The target was a bacterial cupin domain-containing protein, possibly one domain of a longer chain, and the binder was a nanobody.

Target sequence: MEAHTFELKTPYLKKGRSHKILAQTDLMNVAIKYYNEGGENTLHAHPTEDHVFIVLDGEATFYNKEGAATVVRKGQGILIPKKWYYWFQNTGGKPLIILRFGASRERGMIARTGTDGKPLSSRSAENKHVDAVPIEGSYWSL

Starting nanobody: DVQLQESGGGLVQAGGSLRLSCAASGSLLSFNIVGWWRQAPGKEREFVARIFRDGSTDLADSVKGRFTISIDSAENTLALQMNRLKPEDTAVYYCFALNRGWYWGQGTQVTVSS

Structure prediction before any mutation:
Amino acid sequence: MEAHTFELKTPYLKKGRSHKILAQTDLMNVAIKYYNEGGENTLHAHPTEDHVFIVLDGEATFYNKEGAATVVRKGQGILIPKKWYYWFQNTGGKPLIILRFGASRERGMIARTGTDGKPLSSRSAENKHVDAVPIEGSYWSL
Amino acid sequence: DVQLQESGGGLVQAGGSLRLSCAASGSLLSFNIVGWWRQAPGKEREFVARIFRDGSTDLADSVKGRFTISIDSAENTLALQMNRLKPEDTAVYYCFALNRGWYWGQGTQVTVSS
């Protein structure tokens, strides 16, 4: 594997959310995510992967298992350790652009679990997936 | 569908106080967030104050120490107490509620004269 560069850039969306892997190895990944209204996951945990989220634009509110809210604004980040239950939503009233880092020692493991401890797909009905509809020629960038 | 109705707007002198209310067709405690945004003429809509389901509150820096947000669960109303009003507080104030989507009231005008 060789070193490569990437840009913090993603299309603006008319609706929905998007997720683009910018960099990936066996141990870590970096994704840029775009959230309009909706498309958030339900409460879940990652059994083997630590996550860091950094808000690049807009605002996200993260909720823990007890429902406690933590607001993360542009230029701020949050560490979500493996096995920590959370979810988040766009709370800024404008598009949320969020960078996600993931790191784990184990690949090929179950990506997330629900509060019952069972596997939970990001495309499950509980997550209310919303397809991305991009605005032609319009991009968010740093 | 959720309906939100604001009341209590009006004209007030600088330094004065005003209390806004928002009635909801469903339980306010069922939303992840309830609160207030405002929009002055020619400006983008801006956040004012909110209450999260866990009872914690968040206020914009520009209104901290002057505004207070609360829910009366018995009356199912959201209130914004606005003290020491400034001309810069002049705007249409919108009640909002958030679950999976944003629900907005129609707005109430607040005008602060010097």
């Amino acid at each position: 594997m060789e070193a490569h560069t990437f840009e913090l850039k993603t299309p603006y969306l008319k609706k929905g959310r998007s997720h683009k892997i910018l960099a990936q190895t066996d141990l870590m990944n970096v994704a840029i995510k775009y959230y309009n209204e909706g498309g958030e996951n339900t409460l879940h945990a990652h059994p083997t992967e630590d996550h860091v989220f950094i808000v690049l634009d807009g605002e996200a509110t993260f909720y823990n298992k007890e429902g406690a809210a933590t607001v993360v604004r542009k230029g701020q980040g949050i560490l979500i350790p493996k096995k920590w239950y959370y979810w988040f939503q766009n709370t800024g009233g404008k598009p949320l652009i969020i960078l996600r880092f993931g790191a784990s020692r184990e690949r090929g493991m179950i990506a997330r679990t629900g509060t019952d401890g069972k596997p939970l797909s990001s495309r499950s009905a509980e997550n209310k997936h919303v397809d991305a509809v991009p605005i032609e020629g319009s991009y968010w960038s740093l | 569908d959720v309906q939100l109705q604001e009341s209590g707007g009006g004209l007030v002198q600088a330094g004065g106080s005003l209390r806004l209310s928002c009635a909801a067709s469903g339980s306010l405690l069922s939303f992840n967030i309830v609160g207030w945004w405002r929009q002055a003429p020619g400006k983008e809509r801006e956040f004012v104050a909110r209450i999260f389901r866990d009872g914690s509150t968040d206020l914009a820096d520009s209104v901290k120490g002057r505004f207070t947000i609360s829910i009366d669960s018995a009356e199912n109303t959201l209130a914004l107490q606005m003290n020491r009003l400034k001309p810069e507080d002049t705007a249409v104030y919108y009640c909002f509620a958030l679950n999976r989507g944003w629900y907005w009231g129609q707005g109430t005008q607040v005008t602060v004269s010097s």

Numbering is sequential along each chain and follows no antibody scheme. The site combined target strand residues, including Glu59, Arg73 and Gln89, with loops around Glu37 and Thr91 to Lys94. All structures and binding outcomes described here were predicted computationally, and none was measured. Each trial mutated the incumbent, the best design up to that point, and was compared with it.

## Trial 1

Together, p.Arg50Val, p.Leu98Tyr, p.Asn99Leu and p.Arg100Lys were predicted to bind far worse, and no reliable complex emerged. In the starting nanobody, CDR2 Arg50 formed a salt bridge with target Glu59 and a hydrogen bond to the Thr91 backbone, neither possible for a valine side chain. CDR3 Leu98 and Asn99 had both engaged target Gln89. No single mutation could be blamed.

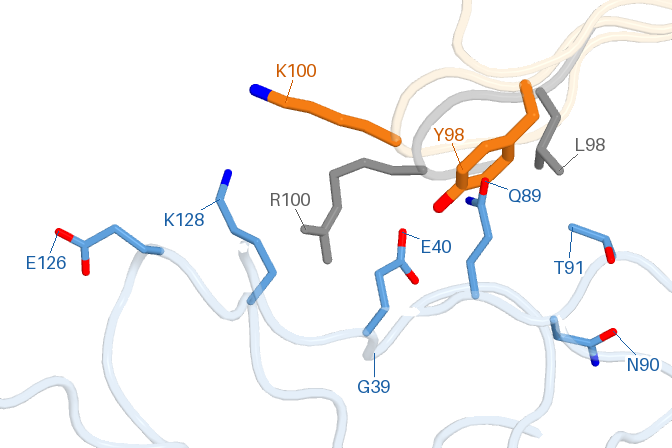
Mutations p.Leu98Tyr and p.Arg100Lys are overlaid on the earlier pose near target Glu40, Gln89 and Lys128, with old side chains gray, new ones orange and target residues blue. These views use one predicted model apiece and draw its polar contacts as dashes; the text goes by what most predictions agree on, which may be fewer bonds.

## Trial 2

The CDR3 mutation p.Gly101Arg improved predicted binding and was carried forward. Glycine had only grazed target Glu37, whereas arginine packed against it. A long, positive side chain plausibly suited this acidic neighbor, although no salt bridge was seen.

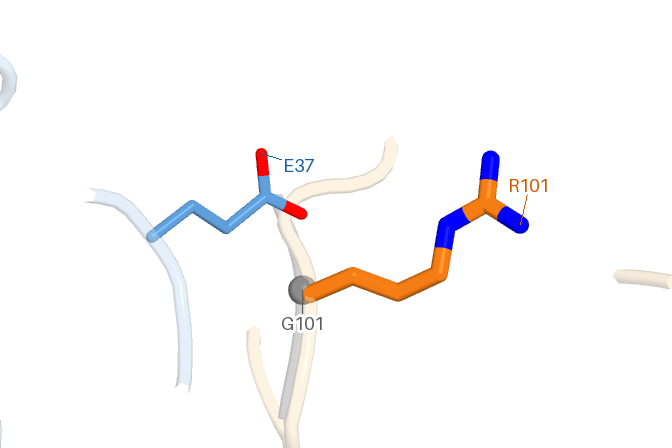
Mutation p.Gly101Arg is shown with target Glu37.

## Trial 3

Predicted affinity decreased with p.Leu98Ile. Isoleucine, which branches closer to the backbone, packed against target Thr91 instead of Gln89. In this background, that exchange apparently outweighed gains elsewhere, including a salt bridge from binder Arg101 to target Glu37.

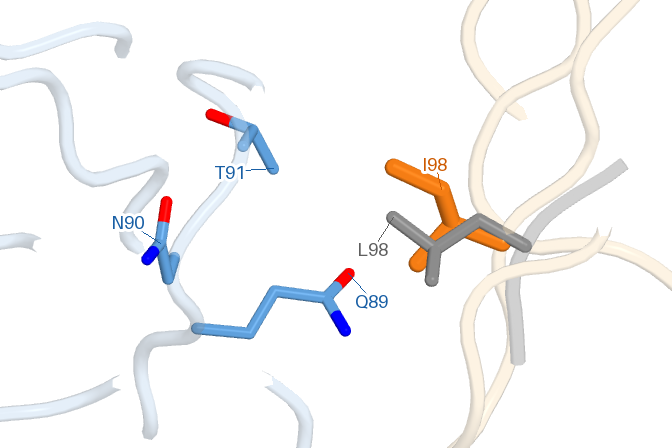
Mutation p.Leu98Ile is shown with target Gln89, Asn90 and Thr91.

## Trial 4

The pair p.Asn32Asp and p.Arg100Pro scored below the incumbent. In CDR1, aspartate kept asparagine's packing on target Trp87. Position 100 remained peripheral, but binder Asn99 and Trp102 lost backbone hydrogen bonds to target Gln89 and Glu37, respectively. Rigid proline may have distorted CDR3, though it was not tested alone.

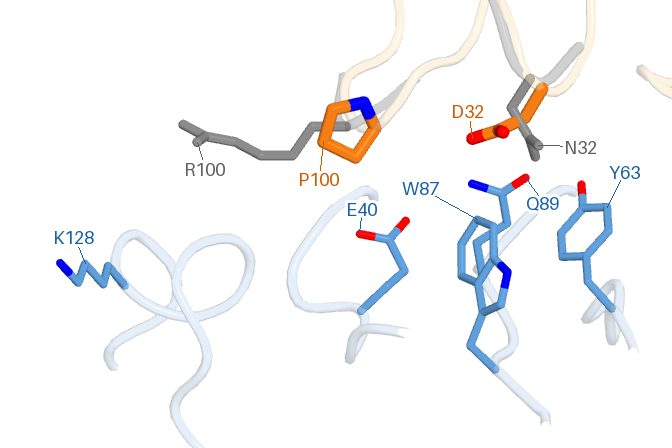
Mutations p.Arg100Pro and p.Asn32Asp are shown with target Glu40, Trp87, Gln89 and Lys128.

## Trial 5

With p.Leu98Val, predicted binding was reduced. Leucine had rested against target Gln89, but the shorter valine hardly reached Gln89 or Thr91. Binder Arg50 and Asp54 also lost hydrogen bonds to the target backbone, for which new contacts from Arg101 and Trp102 seemingly did not compensate.

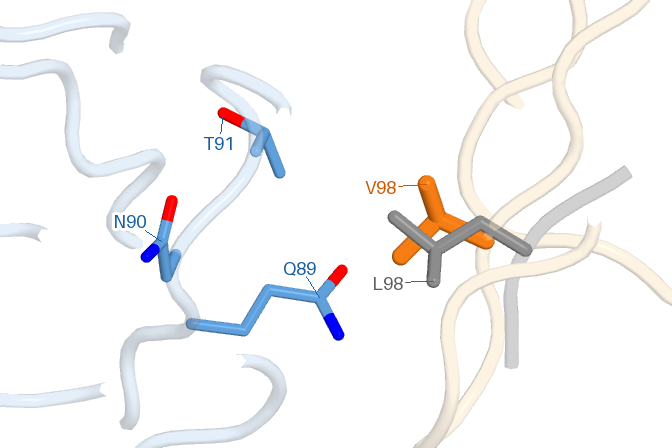
Mutation p.Leu98Val is shown with target Gln89, Asn90 and Thr91.

## Trial 6

Combining p.Arg50Asn and p.Leu98His was predicted to destabilize the complex severely, leaving its arrangement uncertain. Asparagine lacked the charge and reach that arginine had offered target Glu59, while histidine put a polar ring where leucine had met Gln89. Either could have been responsible.

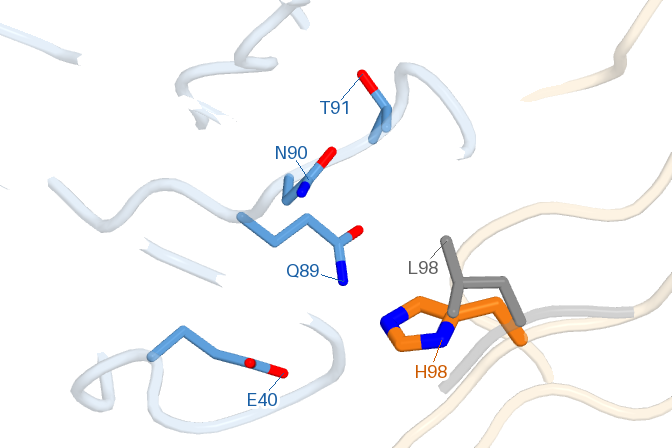
Mutation p.Leu98His is overlaid on the earlier pose near target Glu40, Gln89 and Thr91.

## Trial 7

The mutation p.Asn99Asp left predicted binding essentially unchanged and was not retained. Position 99 bonded to target Gln89 through its backbone, which probably explained why a similarly sized side chain served as well. A new salt bridge from binder Arg101 to target Glu37 brought no evident benefit.

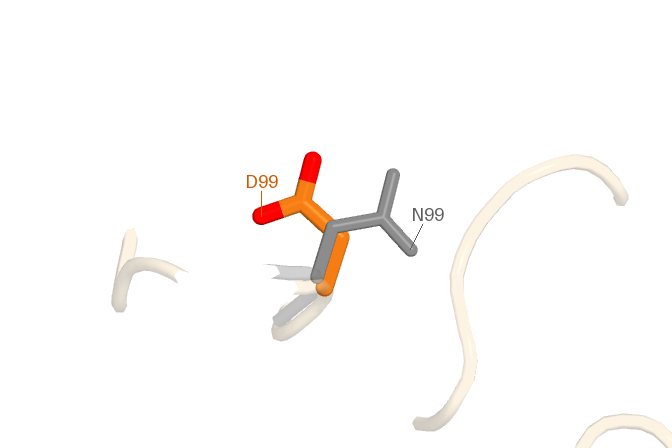
Mutation p.Asn99Asp is shown, with no target residue near enough to be drawn.

## Trial 8

A variant carrying p.Arg50Lys, p.Phe52Met, p.Asp58Gly and p.Leu98Phe scored far below the incumbent and had no dependable pose. Lysine preserved the charge at position 50 but not arginine's hydrogen-bonding geometry. The variant also lacked the Phe52 ring, which had covered target Thr61, Ala69 and Val71, and the Asp58 salt bridge to target Arg73. These effects could not be separated from added bulk at position 98.

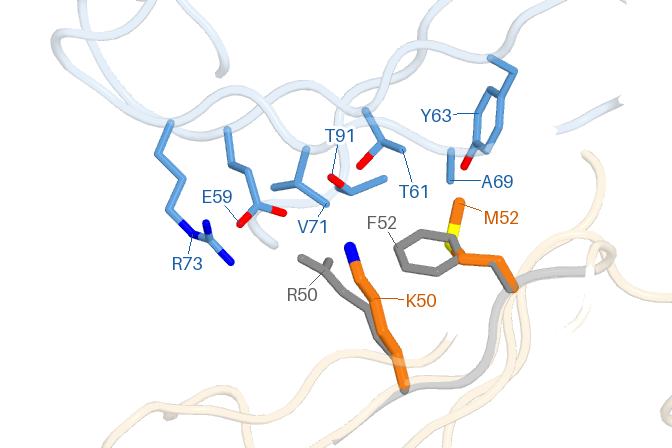
Mutations p.Arg50Lys and p.Phe52Met are overlaid on the earlier pose near target Glu59, Thr61, Val71 and Arg73.

## Trial 9

Predicted affinity fell with p.Arg53Lys and p.Arg100Gly. Position 53, in CDR2, had no persistent target contact in either form, and position 100 only brushed the surface. Binder Asn99 switched its backbone hydrogen bond from target Gln89 to Lys128, suggesting that flexible glycine may have let CDR3 shift.

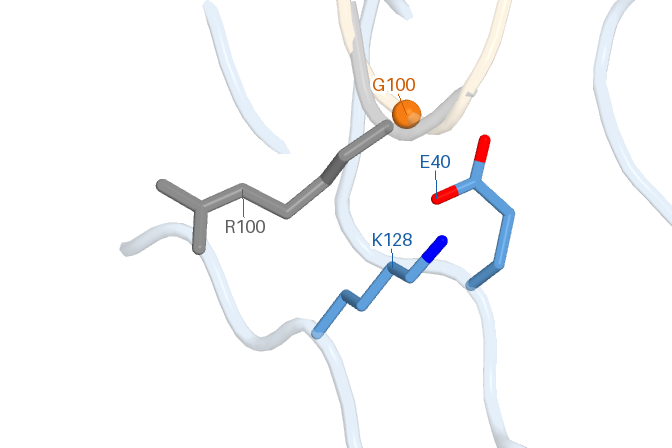
Mutation p.Arg100Gly is shown with target Glu40 and Lys128.

## Trial 10

The mutations p.Leu98Phe and p.Arg100Lys greatly reduced predicted binding, and the binder could not be placed reliably. Because Arg100 had made only glancing contact, the likelier cause was an aromatic ring crowding the space beside target Gln89.

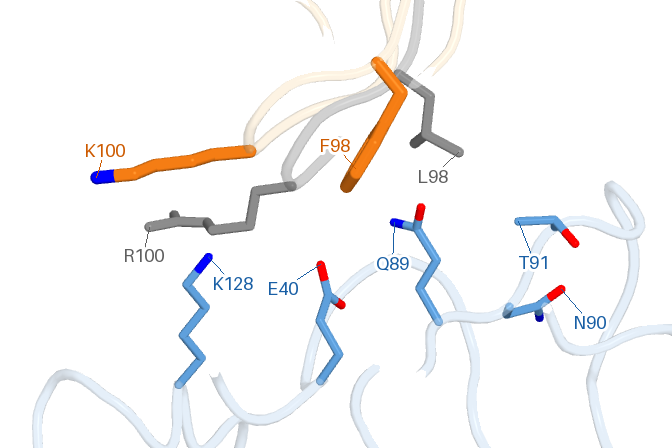
Mutations p.Arg100Lys and p.Leu98Phe are overlaid on the earlier pose near target Glu40, Gln89, Thr91 and Lys128.

## Trial 11

The CDR1 pair p.Asn32Asp and p.Ile33Ser was predicted to bind better and became the incumbent. Asp32 kept the contact with target Trp87 and added packing and a hydrogen bond to Gln89, whose amide can donate to a carboxylate. The smaller Ser33 gave up isoleucine's contact with target Thr91, which binder Leu98 now reached. Neither mutation could be credited alone.

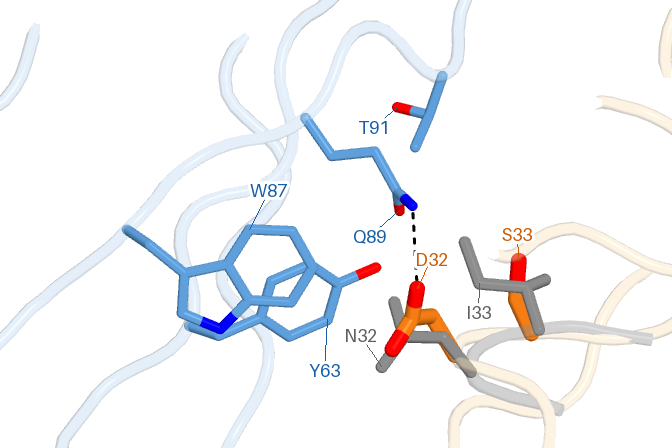
Mutations p.Asn32Asp and p.Ile33Ser are shown with target Trp87, Gln89 and Thr91.

## Trial 12

On its own, p.Arg100Lys scored about level with the incumbent and was set aside. Arg100 had by now acquired a backbone hydrogen bond with target Gly38 and packing against Lys128, whereas lysine only skimmed Glu37 and Gly38. Those arginine contacts therefore appeared to contribute little.

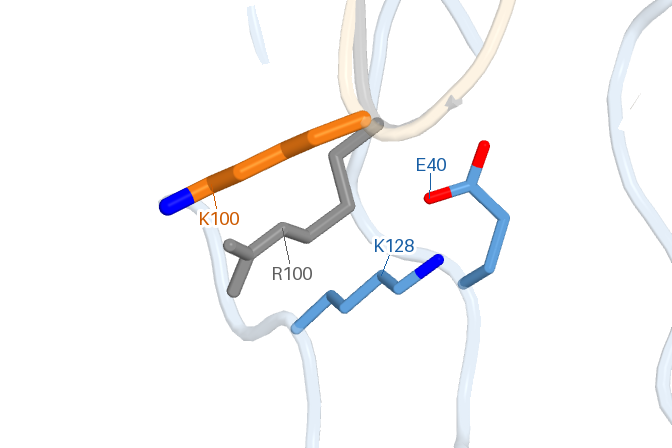
Mutation p.Arg100Lys is shown with target Glu40 and Lys128.

## Trial 13

Predicted affinity increased with p.Arg53Lys, p.Asp54Gln, p.Leu98Ile and p.Asn99Leu, and all were carried forward. Gln54 packed on target Gly67, replacing aspartate's contacts with Ala68 and Ala69. Ile98 kept Thr91 but released Gln89, Leu99 lost its hydrogen bond to Gln89, and Lys53 remained without a steady partner.

The benefit may have arisen indirectly: binder Phe96 met target Gly93, Trp102 gained contacts with Asn36 and Asn90, and Asp58 no longer lay close to the like-charged target Glu59. Since p.Leu98Ile had scored lower in trial 3, its effect either depended on context or was outweighed here.

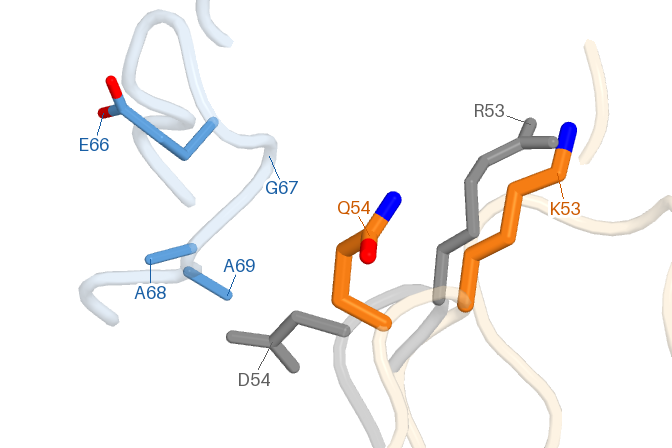
Mutations p.Asp54Gln and p.Arg53Lys are shown with target Glu66, Gly67, Ala68 and Ala69.

## Trial 14

With p.Asp32Gly and p.Trp102Tyr, the design was predicted to bind much worse and lacked a credible pose. Glycine removed the side chain bonded to target Gln89. Tyrosine offered a smaller ring than CDR3 Trp102, which had packed against target Asn36, Glu37, Asn90, Gly93 and Lys94. Their shares of the loss were unresolved.

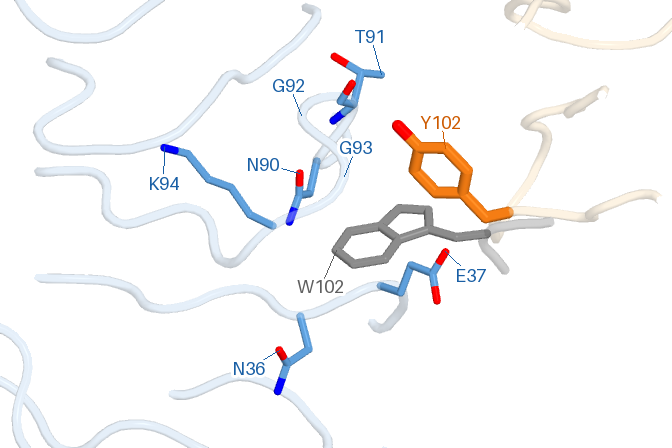
Mutation p.Trp102Tyr is shown with target Asn36, Glu37, Asn90, Gly93 and Lys94.

## Trial 15

Alone, p.Trp102Leu sharply lowered predicted affinity, and no convincing complex was modelled. Leucine remained hydrophobic but lacked both the broad indole face and the ring NH available to bond with the target Asn90 backbone. Hydrophobicity alone appeared insufficient.

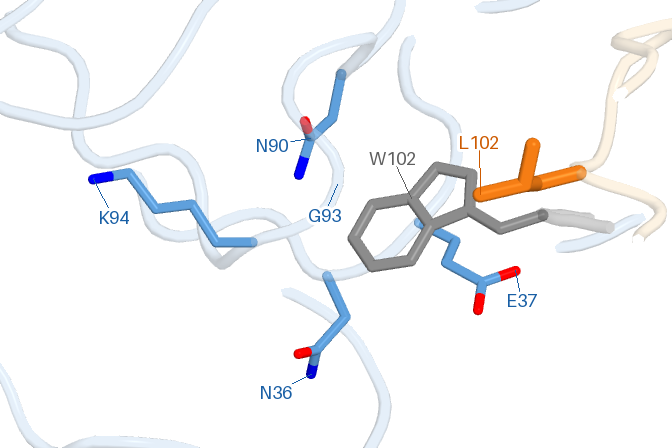
Mutation p.Trp102Leu is shown with target Asn36, Glu37, Asn90, Gly93 and Lys94.

## Trial 16

The charge reversal p.Arg50Glu was predicted to destabilize the complex greatly, and the pose became unreliable. Glutamate would face the similarly charged target Glu59 and could not donate arginine's hydrogen bond to the Thr91 backbone. Any attraction to nearby target Arg73 was apparently inadequate.

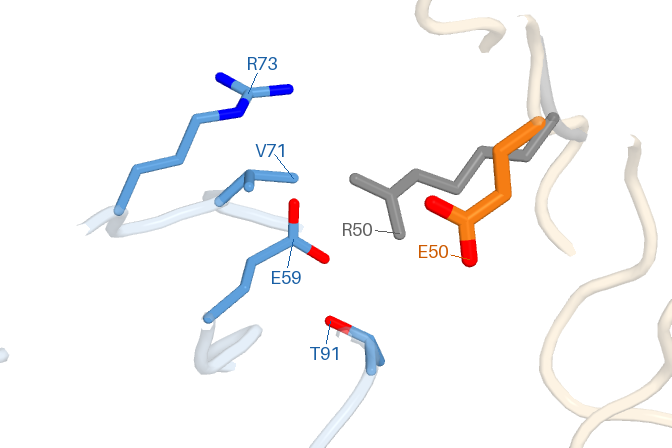
Mutation p.Arg50Glu is overlaid on the earlier pose near target Glu59, Arg73 and Thr91.

## Trial 17

The p.Trp102Gln variant scored far below the incumbent. Glutamine kept the backbone hydrogen bond to target Glu37 but lost tryptophan's packing and its bond to Asn90, while binder Phe96 lost contact with target Gly93. The indole side chain thus seemed central to this patch.

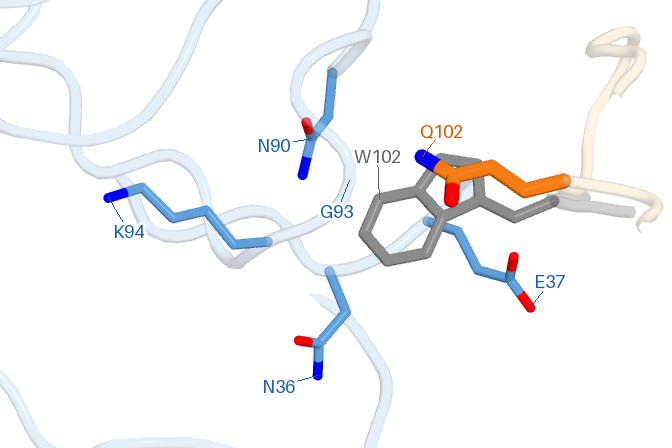
Mutation p.Trp102Gln is shown with target Asn36, Glu37, Asn90, Gly93 and Lys94.

## Final design and target preferences

The best design came from trial 13. It was predicted to bind far better than the start, with a confidently modelled interface, and carried p.Asn32Asp, p.Ile33Ser, p.Arg53Lys, p.Asp54Gln, p.Leu98Ile, p.Asn99Leu and p.Gly101Arg.

Final nanobody: DVQLQESGGGLVQAGGSLRLSCAASGSLLSFDSVGWWRQAPGKEREFVARIFKQGSTDLADSVKGRFTISIDSAENTLALQMNRLKPEDTAVYYCFAILRRWYWGQGTQVTVSS

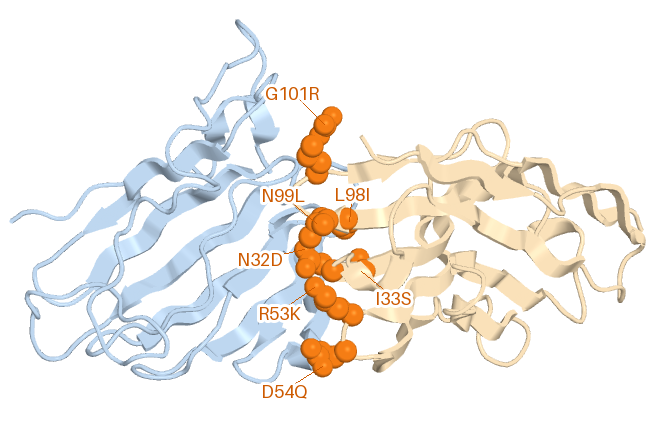
The final complex is shown with the target pale blue, the binder pale orange and side chains that differ from the start as orange spheres.

The predictions most clearly favored tryptophan at binder position 102, against the target loops around Glu37 and Gly93, and arginine at 50, engaging target Glu59 and Thr91. Every variant replacing either scored far lower. They also favored arginine over glycine at 101, beside target Glu37, and leucine or, in context, isoleucine at 98.

The modelled interface further included binder Asp32 bonded to target Gln89, Phe52 covering Thr61, Tyr63, Ala69 and Val71, and salt bridges from binder Asp58 and framework Glu44 to target Arg73 and Lys94, respectively, though none was tested in isolation. Positions 99 and 100 tolerated conservative changes. The predictions argued against an acid at 50, smaller side chains at 102 and valine at 98. On evidence from combined mutations only, they also disfavored rings at 98 and proline or glycine at 100.